# Mutating an antibody Fv against a Burkholderia crAss001_48 related protein

Target, the crAss001_48 related protein from Burkholderia: MTVANRPDYQQRVIDEREQLAERLVSLERFVASQKFMELHRCDRFLLSAQLGAMKQYEQLLQERIWRFE

Starting Fv, numbered sequentially along each chain: VH: EVKLQESGPSLVKPSQTLSLTCSVTGDSVTSNYWSWIRQFPGNRLEYMGFVSLAGRTYYNPSLKSRISITRDTSKNQYYLDLNSVTTEDTAVYYCANGEFTYWGQGTTVTVSS VL: DIELTQSPATLSVTPGNSVSISCRASQSIKRKKKVSHLFWYQQKSHESPRLLIKYADILESGIPSRFSGSGSGTDFTLSINSVETEDLAVYFCQQAYNKRITFGGGTKLEIK

Predicted structure:
């Protein structure tokens, strides 16, 4: 069974979560890199906080998607 | 810093309900997924389930009729109840966050007469 | 369910040598855009598991660089370059491709 009759807003939420998950993995990879360790300490703090906020946002989007089922 | 601590009985009799508590500090139980994992003698790990940010639960199908995961946001705790235990439920029980970056120390539960 | 098969079950190594541990998934755990949801853990005696590698090849913060991960889809490897005595542990792979999270059976690394 496909979801061909899914409301447009539901598909937009699904797409947003998928795009965010890709950006999350990219940021995880950067934060694990030597280039990250060479940044100013303030930038390292802000990027780590940004990663945390993005993870929480992704988790909320996943919760919304489960409600579409 | 996020810290997780399991607590509960170390000995449970067969057919009883195993009840464990995970106390969370450094994060809110409403801000993450919170999981239970157990480790049998011989090292095999089994994922048991989670409670989500909105309080939605997922249970491993192998445990579905016996398991309940709940939370208390005012105490910042979440709980495992496993009904009708047998000696095969003897394991070390861990709580962990949804990304498994933080684990409790684990609590050993023995199911024996 | 997605079964993870680790090999070898036990590995014995002299300090300073390098080792590789294999994890094979019964089906692909690669999501869109080439990301595999495969994670590696170290568990020392009487301790809880410790995350080493995220998404097959991303080193967790605070983990020594002698640890690395590789692979995609179904075949994954944890590598330890120049093994140290503190690396004595059991190593597990784990997949989170879906909610039905599963772990590999573990590989015990012994130091000679």
């Amino acid at each position: 069974m496909t979801v061909a009759n899914r409301p447009d807003y539901q598909q937009r939420v699904i797409d947003e979560r998928e795009q965010l998950a890709e950006r999350l993995v990219s940021l995880e990879r950067f934060v694990a890199s030597q280039k990250f360790m060479e940044l100013h300490r303030c930038d390292r703090f802000l990027l780590s906080a940004q990663l945390g906020a993005m993870k929480q946002y992704e988790q909320l989007l996943q919760e919304r998607i489960w409600r579409f089922e | 810093e996020v810290k997780l601590q399991e607590s509960g009985p170390s000995l449970v009799k067969p057919s009883q309900t195993l009840s464990l508590t995970c106390s969370v500090t450094g994060d809110s139980v409403t801000s993450n997924y919170w999981s239970w994992i157990r480790q049998f003698p011989g090292n095999r790990l089994e994922y048991m389930g989670f409670v989500s940010l909105a309080g939605r639960t997922y249970y491993n199908p192998s445990l579905k009729s016996r398991i309940s995961i709940t939370r208390d946001t005012s105490k910042n705790q979440y709980y495992l109840d496993l009904n009708s235990v047998t000696t095969e439920d003897t394991a070390v029980y861990y709580c962990a966050n949804g990304e498994f970056t933080y684990w409790g120390q684990g609590t050993t539960v023995t199911v024996s007469s | 369910d997605i079964e993870l098969t680790q090999s070898p079950a036990t590995l014995s190594v002299t300090p300073g040598n390098s080792v590789s541990i294999s994890c094979r998934a019964s089906q692909s755990i690669k999501r869109k855009k080439k990301v595999s949801h495969l994670f590696w853990y170290q568990q020392k005696s009487h301790e809880s598991p410790r995350l080493l590698i995220k998404y097959a090849d991303i080193l967790e913060s605070g983990i020594p660089s002698r640890f690395s991960g590789s692979g995609s889809g179904t075949d994954f490897t944890l590598s330890i370059n120049s093994v140290e005595t503190e690396d004595l542990a059991v190593y597990f792979c784990q997949q989170a491709y879906n909610k039905r999270i599963t772990f590999g059976g573990g590989t015990k690394l012994e130091i000679k």

All structures and binding effects here are model predictions, not experimental findings.

## VH S52A/A54D with VL Y55F/L59F

VH Ser52 hydrogen-bonded to target Glu63, which VH Ala54 only grazed. VL Tyr55 lay against target Val25, and VL Leu59 brushed target Ala32. The mutant ranked far worse than the starting design, which remained the current lead. It could not be placed reliably on the target. Removing a hydroxyl and adding a negative charge beside Glu63 may have contributed, but no mutation was tested separately.

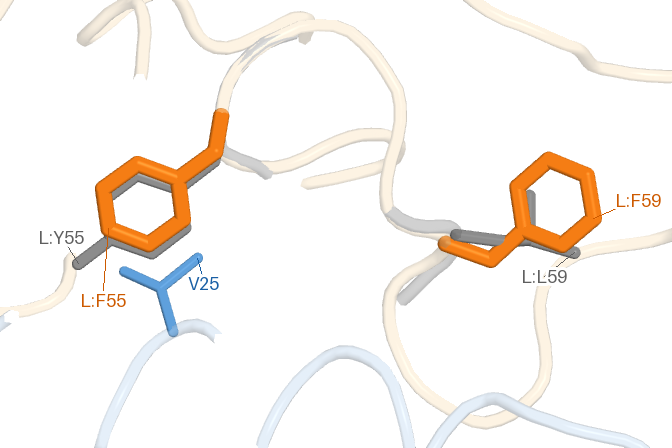
VL Y55F/L59F overlaid on the earlier pose near target Val25, with old side chains gray, new ones orange and target residues blue. The close-ups each come from a single predicted structure, whose polar contacts are dashed; the text goes by what most predictions agree on, which may be fewer bonds.

## VL D57E/I58T

In CDR-L2, VL Asp57 formed a salt bridge with target Arg29, and VL Ile58 packed against target Glu28 and Arg29. This pair was predicted to destabilize the complex severely and was dropped. No dependable pose emerged. Glutamate kept the charge at a longer reach, while threonine removed nonpolar surface, and either could have upset the fit.

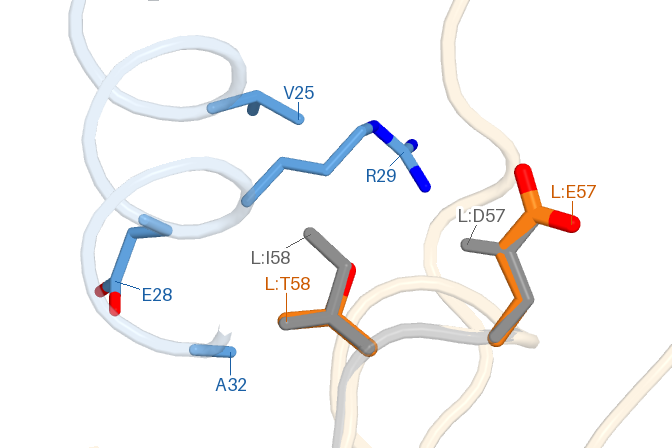
VL D57E/I58T overlaid on the earlier pose, with target Val25, Glu28, Arg29 and Ala32.

## VH S52A/R56K with VL Y55R/K99S

VH Ser52 donated its hydrogen bond to target Glu63, and VL Tyr55 covered target Val25. VH Arg56 and VL Lys99 rested on target Trp66, the arginine close to the like charge of target Arg67. Against the current lead, the mutant ranked far worse.

VH Ala52 merely packed on Glu63, VH Lys56 stayed on Trp66, and VL Ser99 made no lasting contact. VL Arg55 left Val25 for a salt bridge with target Glu28, which apparently could not offset the lost packing and hydrogen bonding.

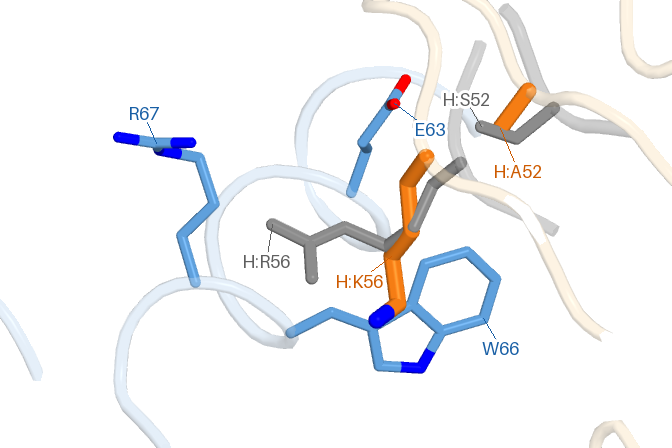
VH S52A/R56K with target Glu63, Trp66 and Arg67.

## VH L53Y

VH Leu53, in CDR-H2, sat against target Gln59 and Leu60. Tyrosine here was predicted to destabilize the complex and was not kept. It retained only the Leu60 contact, while VH Asn32 lost its hydrogen bond to Gln59 and VL Lys33 came off target Glu22. The ring probably fitted this stretch of helix poorly and shifted the binder.

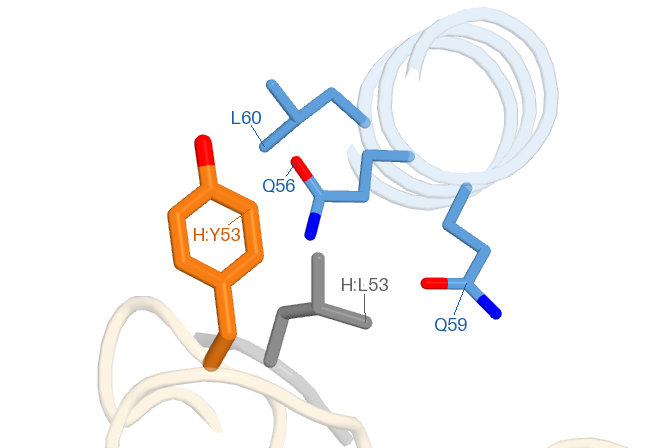
VH L53Y with target Gln56, Gln59 and Leu60.

## VH A54L

The methyl group of VH Ala54 scarcely reached target Glu63. The leucine mutant ranked better and became the current lead. VH Leu54 packed on Glu63, probably using the nonpolar stem that even a charged side chain offers.

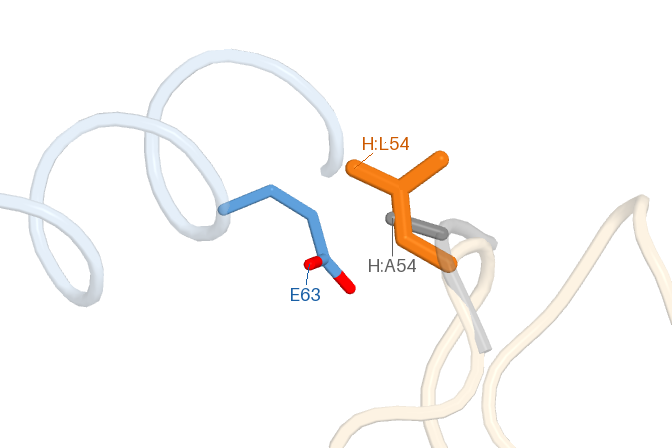
VH A54L beside target Glu63.

## VL K32T/S36T

In CDR-L1, VL Lys32 formed a salt bridge with target Glu18, while VL Ser36 had no stable contact. The double mutation was predicted to stabilize the complex and was carried forward.

VL Thr32 packed on target Glu18 and Glu22 and hydrogen-bonded to Glu22, whereas VL Thr36 stayed off the target. VL Val35 also reached Glu22. At target Glu63, VH Tyr33 made a hydrogen bond and the VH Leu53 backbone lost one, while VL Lys54 neared the like charge of target Lys55. A short, close-fitting polar residue may be worth more than a flexible salt bridge, although S36T could have helped by shaping the loop.

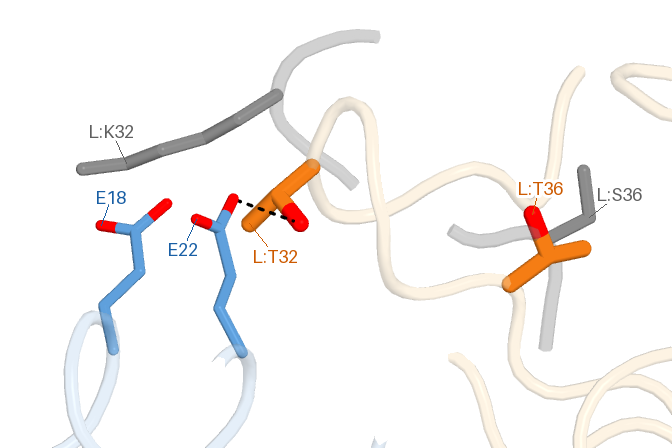
VL K32T/S36T with target Glu18 and Glu22.

## VH E99S with VL V35I

VH Glu99, in CDR-H3, packed and paired its charge with target Lys55. VL Val35 touched target Ala21, Glu22 and Val25. The ranking was essentially unchanged, so the current lead stayed. VH Ser99 lost hold of the target, and VL Ile35 kept the valine's partners. The Lys55 salt bridge seemed dispensable, unless the isoleucine was compensating.

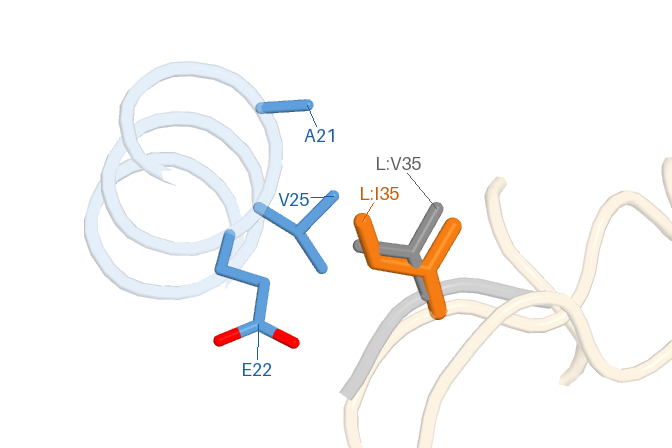
VL V35I with target Ala21, Glu22 and Val25.

## VH S52V/L54N with VL K34W/D57W

VH Ser52 hydrogen-bonded to target Glu63 and touched target Trp66, and VH Leu54 packed on Glu63. VL Lys34 lay on target Glu22, and VL Asp57 paired with target Arg29. This mutant ranked far below the current lead. Its pose was uncertain, perhaps because it stripped partners from Glu63 and Arg29 while introducing bulky tryptophans.

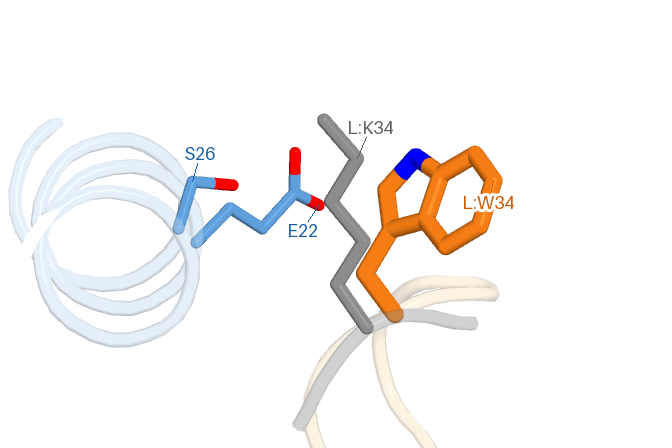
VL K34W with target Glu22 and Ser26.

## VH S31N with VL K99Y

VH Ser31 skimmed target Gln56 and Gln59, and VL Lys99 lightly touched target Trp66 and Glu69. The predicted stability stayed about level, and neither mutation was adopted at this point. VH Asn31 remained peripheral, while VL Tyr99 packed on Trp66. The hydrogen bond to target Glu63 switched from VH Tyr33 to the VH Leu53 backbone. The added aromatic contact brought no evident gain in this setting.

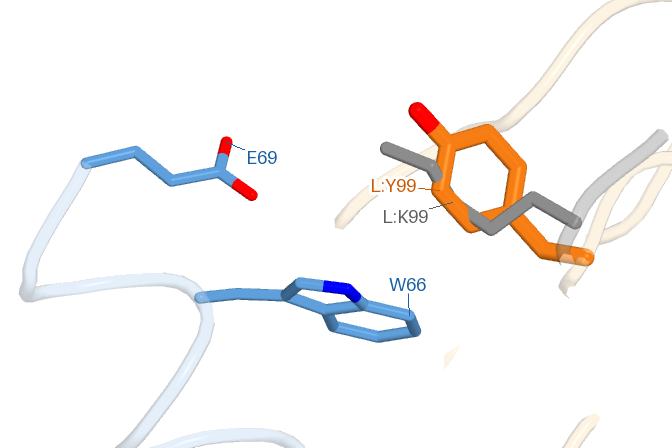
VL K99Y with target Trp66 and Glu69.

## VL I58T

VL Ile58 rested on target Glu28 and Arg29. Threonine on its own was predicted to destabilize the complex greatly and was discarded. It hydrogen-bonded to Arg29 and packed there but lost Glu28, and VL Lys34 came off target Glu22. Nonpolar coverage of these long side chains apparently mattered more than a hydrogen bond. This mutation could also have accounted for the D57E/I58T result.

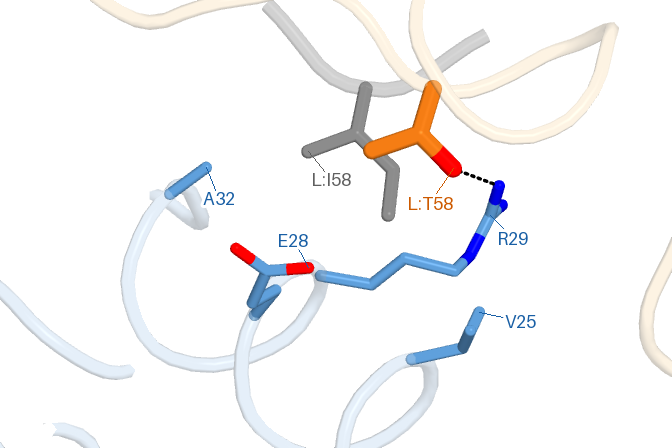
VL I58T with target Val25, Glu28, Arg29 and Ala32.

## VH R56H/Y58K

VH Arg56 leaned on target Trp66, and VH Tyr58 made no persistent contact. The mutant ranked alongside the current lead without replacing it. VH His56 and Lys58 both packed on Trp66, VL Arg31 gained a salt bridge with target Glu18, and VH Tyr33 again ceded its Glu63 hydrogen bond to the VH Leu53 backbone. This edge of Trp66 seemed to accept varied neighbors.

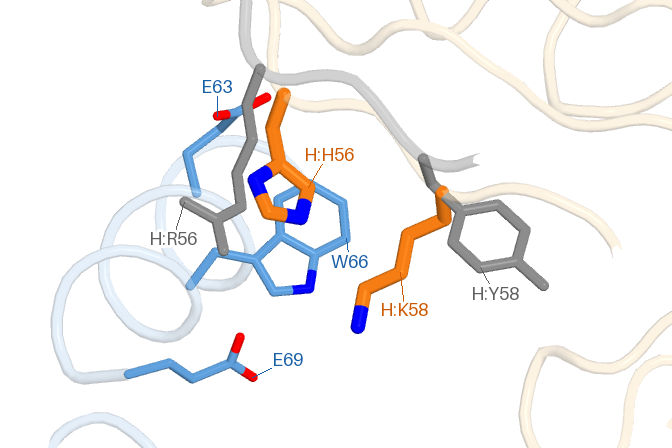
VH R56H/Y58K with target Glu63, Trp66 and Glu69.

## VH S31Q/R56V with VL K34L/I58N

VH Ser31 lay at the fringe of target Gln56 and Gln59. VH Arg56 packed on target Trp66, VL Lys34 on target Glu22, and VL Ile58 on target Glu28 and Arg29. Together the mutations ranked far worse and were dropped. No trustworthy pose was found. After I58T, another polar residue at VL 58 was a natural suspect, though the other changes may have shared the cost.

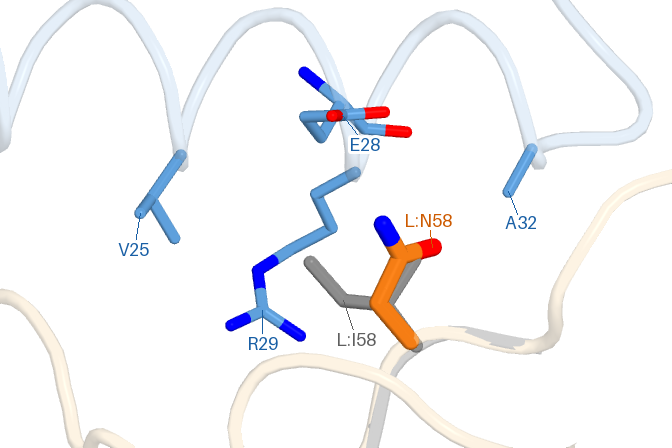
VL I58N overlaid on the earlier pose, with target Val25, Glu28, Arg29 and Ala32.

## VH Y58W

VH Tyr58 had no steady partner on the target. Tryptophan left the ranking about the same and was not retained. The larger ring did not engage the target either, which probably explained the indifference.

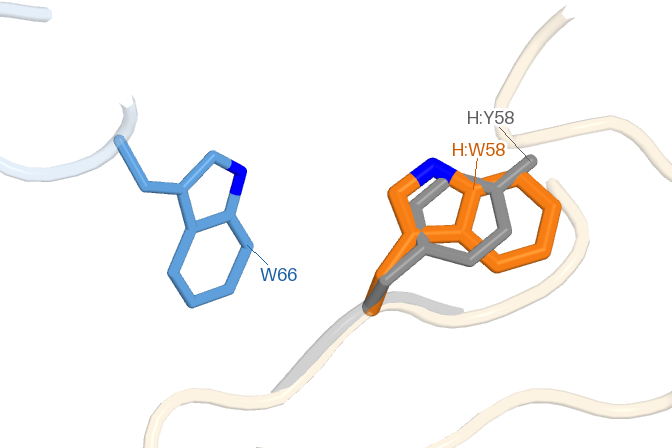
VH Y58W near target Trp66.

## VH F50W/S52Y/L53Y with VL T32N

VH Phe50 and Ser52 touched target Trp66, with Ser52 also hydrogen-bonded to target Glu63. VH Leu53 packed on target Gln59 and Glu63, and VL Thr32 engaged target Glu18 and Glu22. A large destabilization was predicted, leaving the current lead in place.

VH Trp50 lost contact, VH Tyr52 kept only Trp66, and VH Tyr53 moved onto target Leu60, with a backbone hydrogen bond to Glu63. VL Asn32 held Glu22 but not Glu18. VH Asn32 and Tyr33 lost their hydrogen bonds to Gln59 and Glu63. The enlarged side chains probably crowded CDR-H2, consistent with L53Y alone.

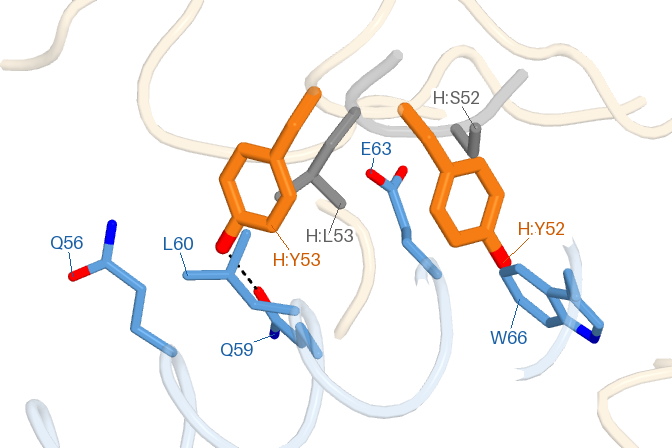
VH S52Y/L53Y with target Gln56, Gln59, Leu60, Glu63 and Trp66.

## VH R56H/E99S

VH Arg56 packed on target Trp66, and VH Glu99 formed the salt bridge with target Lys55. Predicted stability hardly moved, and the current lead was kept. VH His56 preserved the Trp66 contact, while VH Ser99 made none. With no V35I to compensate, this strengthened the inference that the Lys55 salt bridge contributed little.

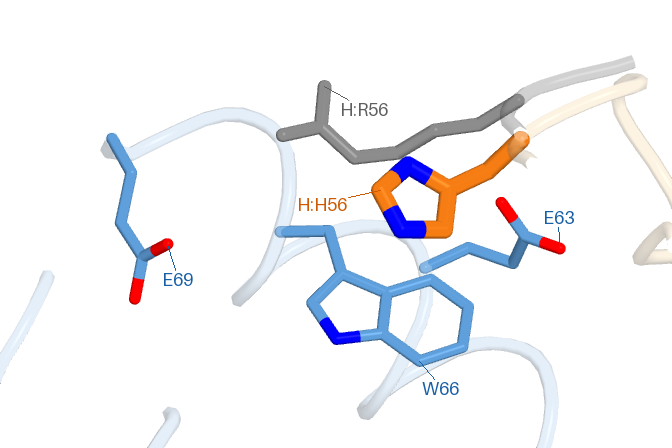
VH R56H with target Glu63, Trp66 and Glu69.

## VH Y58Q with VL H37E/Y97L/K99Y

VH Tyr58, VL His37 and VL Tyr97 all lacked steady contacts, and VL Lys99 only brushed target Trp66 and Glu69. The mutant ranked better, and all four mutations entered the current lead.

Of the new residues, only VL Tyr99 engaged the target, packing on Gln62 and Trp66 and hydrogen-bonding to Arg17. VH Arg56 gained a salt bridge with target Glu69, VH Glu99 lost its own with target Lys55, and the VH Leu53 backbone replaced VH Tyr33 as a hydrogen-bond partner of target Glu63. Since K99Y had brought no gain alongside VH S31N, the other mutations may have helped position the ring, but none could be credited individually.

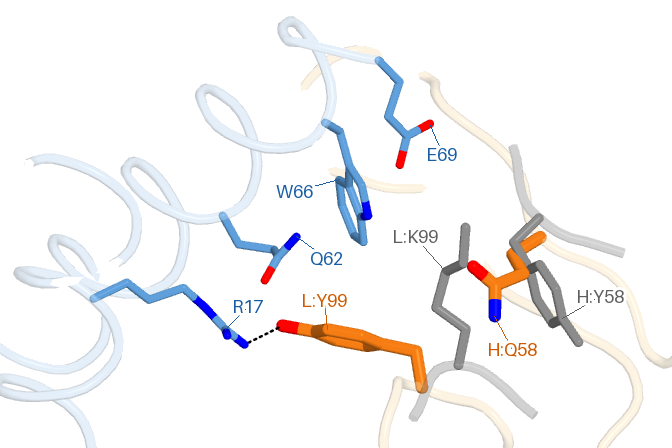
VL K99Y and VH Y58Q with target Arg17, Gln62, Trp66 and Glu69.

## VL I58L/Y99L

VL Ile58 covered target Glu28 and Arg29, while VL Tyr99 spanned target Arg17, Gln62 and Trp66. The leucines were predicted to destabilize the complex and were rejected. VL Leu58 kept the same partners, but VL Leu99 retained only Trp66, and VL Val35 lost target Ala21. New contacts elsewhere, including a hydrogen bond from VL Tyr55 to target Glu28, did not compensate. Losing the tyrosine's reach and hydroxyl was the likelier cause, though the altered branching at VL 58 may also have mattered.

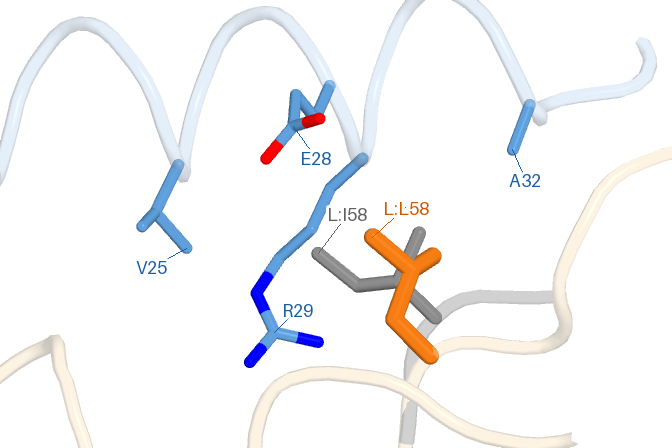
VL I58L with target Val25, Glu28, Arg29 and Ala32.

## VL V35I

VL Val35 packed on target Ala21, Glu22 and Val25. Isoleucine alone ranked level with the current lead and was not adopted. It touched the same residues, so the extra carbon seemed tolerated but of little use.

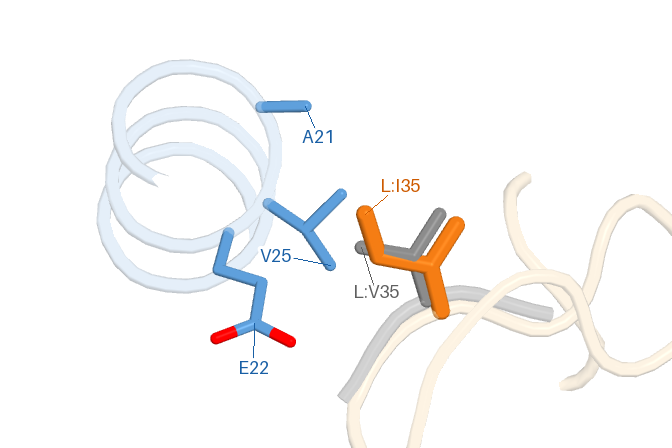
VL V35I with target Ala21, Glu22 and Val25.

## Final design

The best design carried VH A54L/Y58Q and VL K32T/S36T/H37E/Y97L/K99Y. It ranked far better than the start, and its interface was predicted with confidence.

Final sequence: VH: EVKLQESGPSLVKPSQTLSLTCSVTGDSVTSNYWSWIRQFPGNRLEYMGFVSLLGRTQYNPSLKSRISITRDTSKNQYYLDLNSVTTEDTAVYYCANGEFTYWGQGTTVTVSS VL: DIELTQSPATLSVTPGNSVSISCRASQSIKRTKKVTELFWYQQKSHESPRLLIKYADILESGIPSRFSGSGSGTDFTLSINSVETEDLAVYFCQQALNYRITFGGGTKLEIK

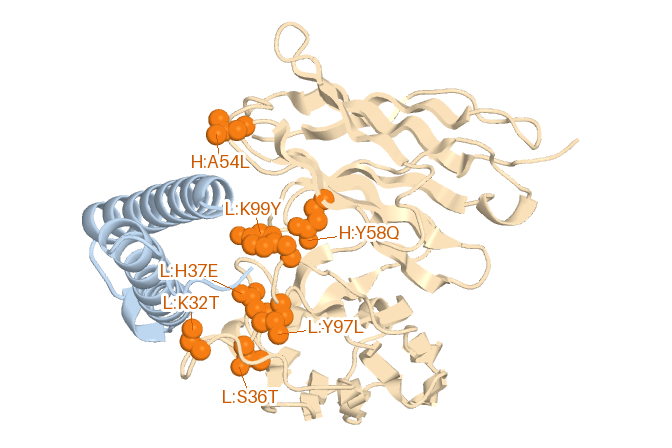
The final complex, with the target pale blue, the binder pale orange and side chains that differ from the start as orange spheres.

## What the predictions favored against this target

Around target Gln59 and Glu63, the predictions favored leucines at VH 53 and 54, with hydrogen bonds from VH Asn32 and Ser52. Target Trp66 was met by VH Tyr33, Phe50 and Arg56, and by VL Tyr99, whose ring and hydroxyl also reached target Gln62 and Arg17.

On the target's other helix, the preferred design put a short polar residue, VL Thr32, at Glu22, and nonpolar surface from VL Val35 and Tyr55 over Val25. Target Glu28 and Arg29 favored hydrophobic isoleucine at VL 58, flanked by salt bridges from VL Lys54 and Asp57. VH 58 tolerated varied side chains, and the VH Glu99 salt bridge appeared optional.

The clearest things to avoid were a small polar residue at VL 58 and a bulky aromatic at VH 53. Every mutant that replaced VH Ser52, VL Tyr55 or VL Asp57 also ranked far worse, though always with other mutations present, so the predictions favored leaving those residues alone.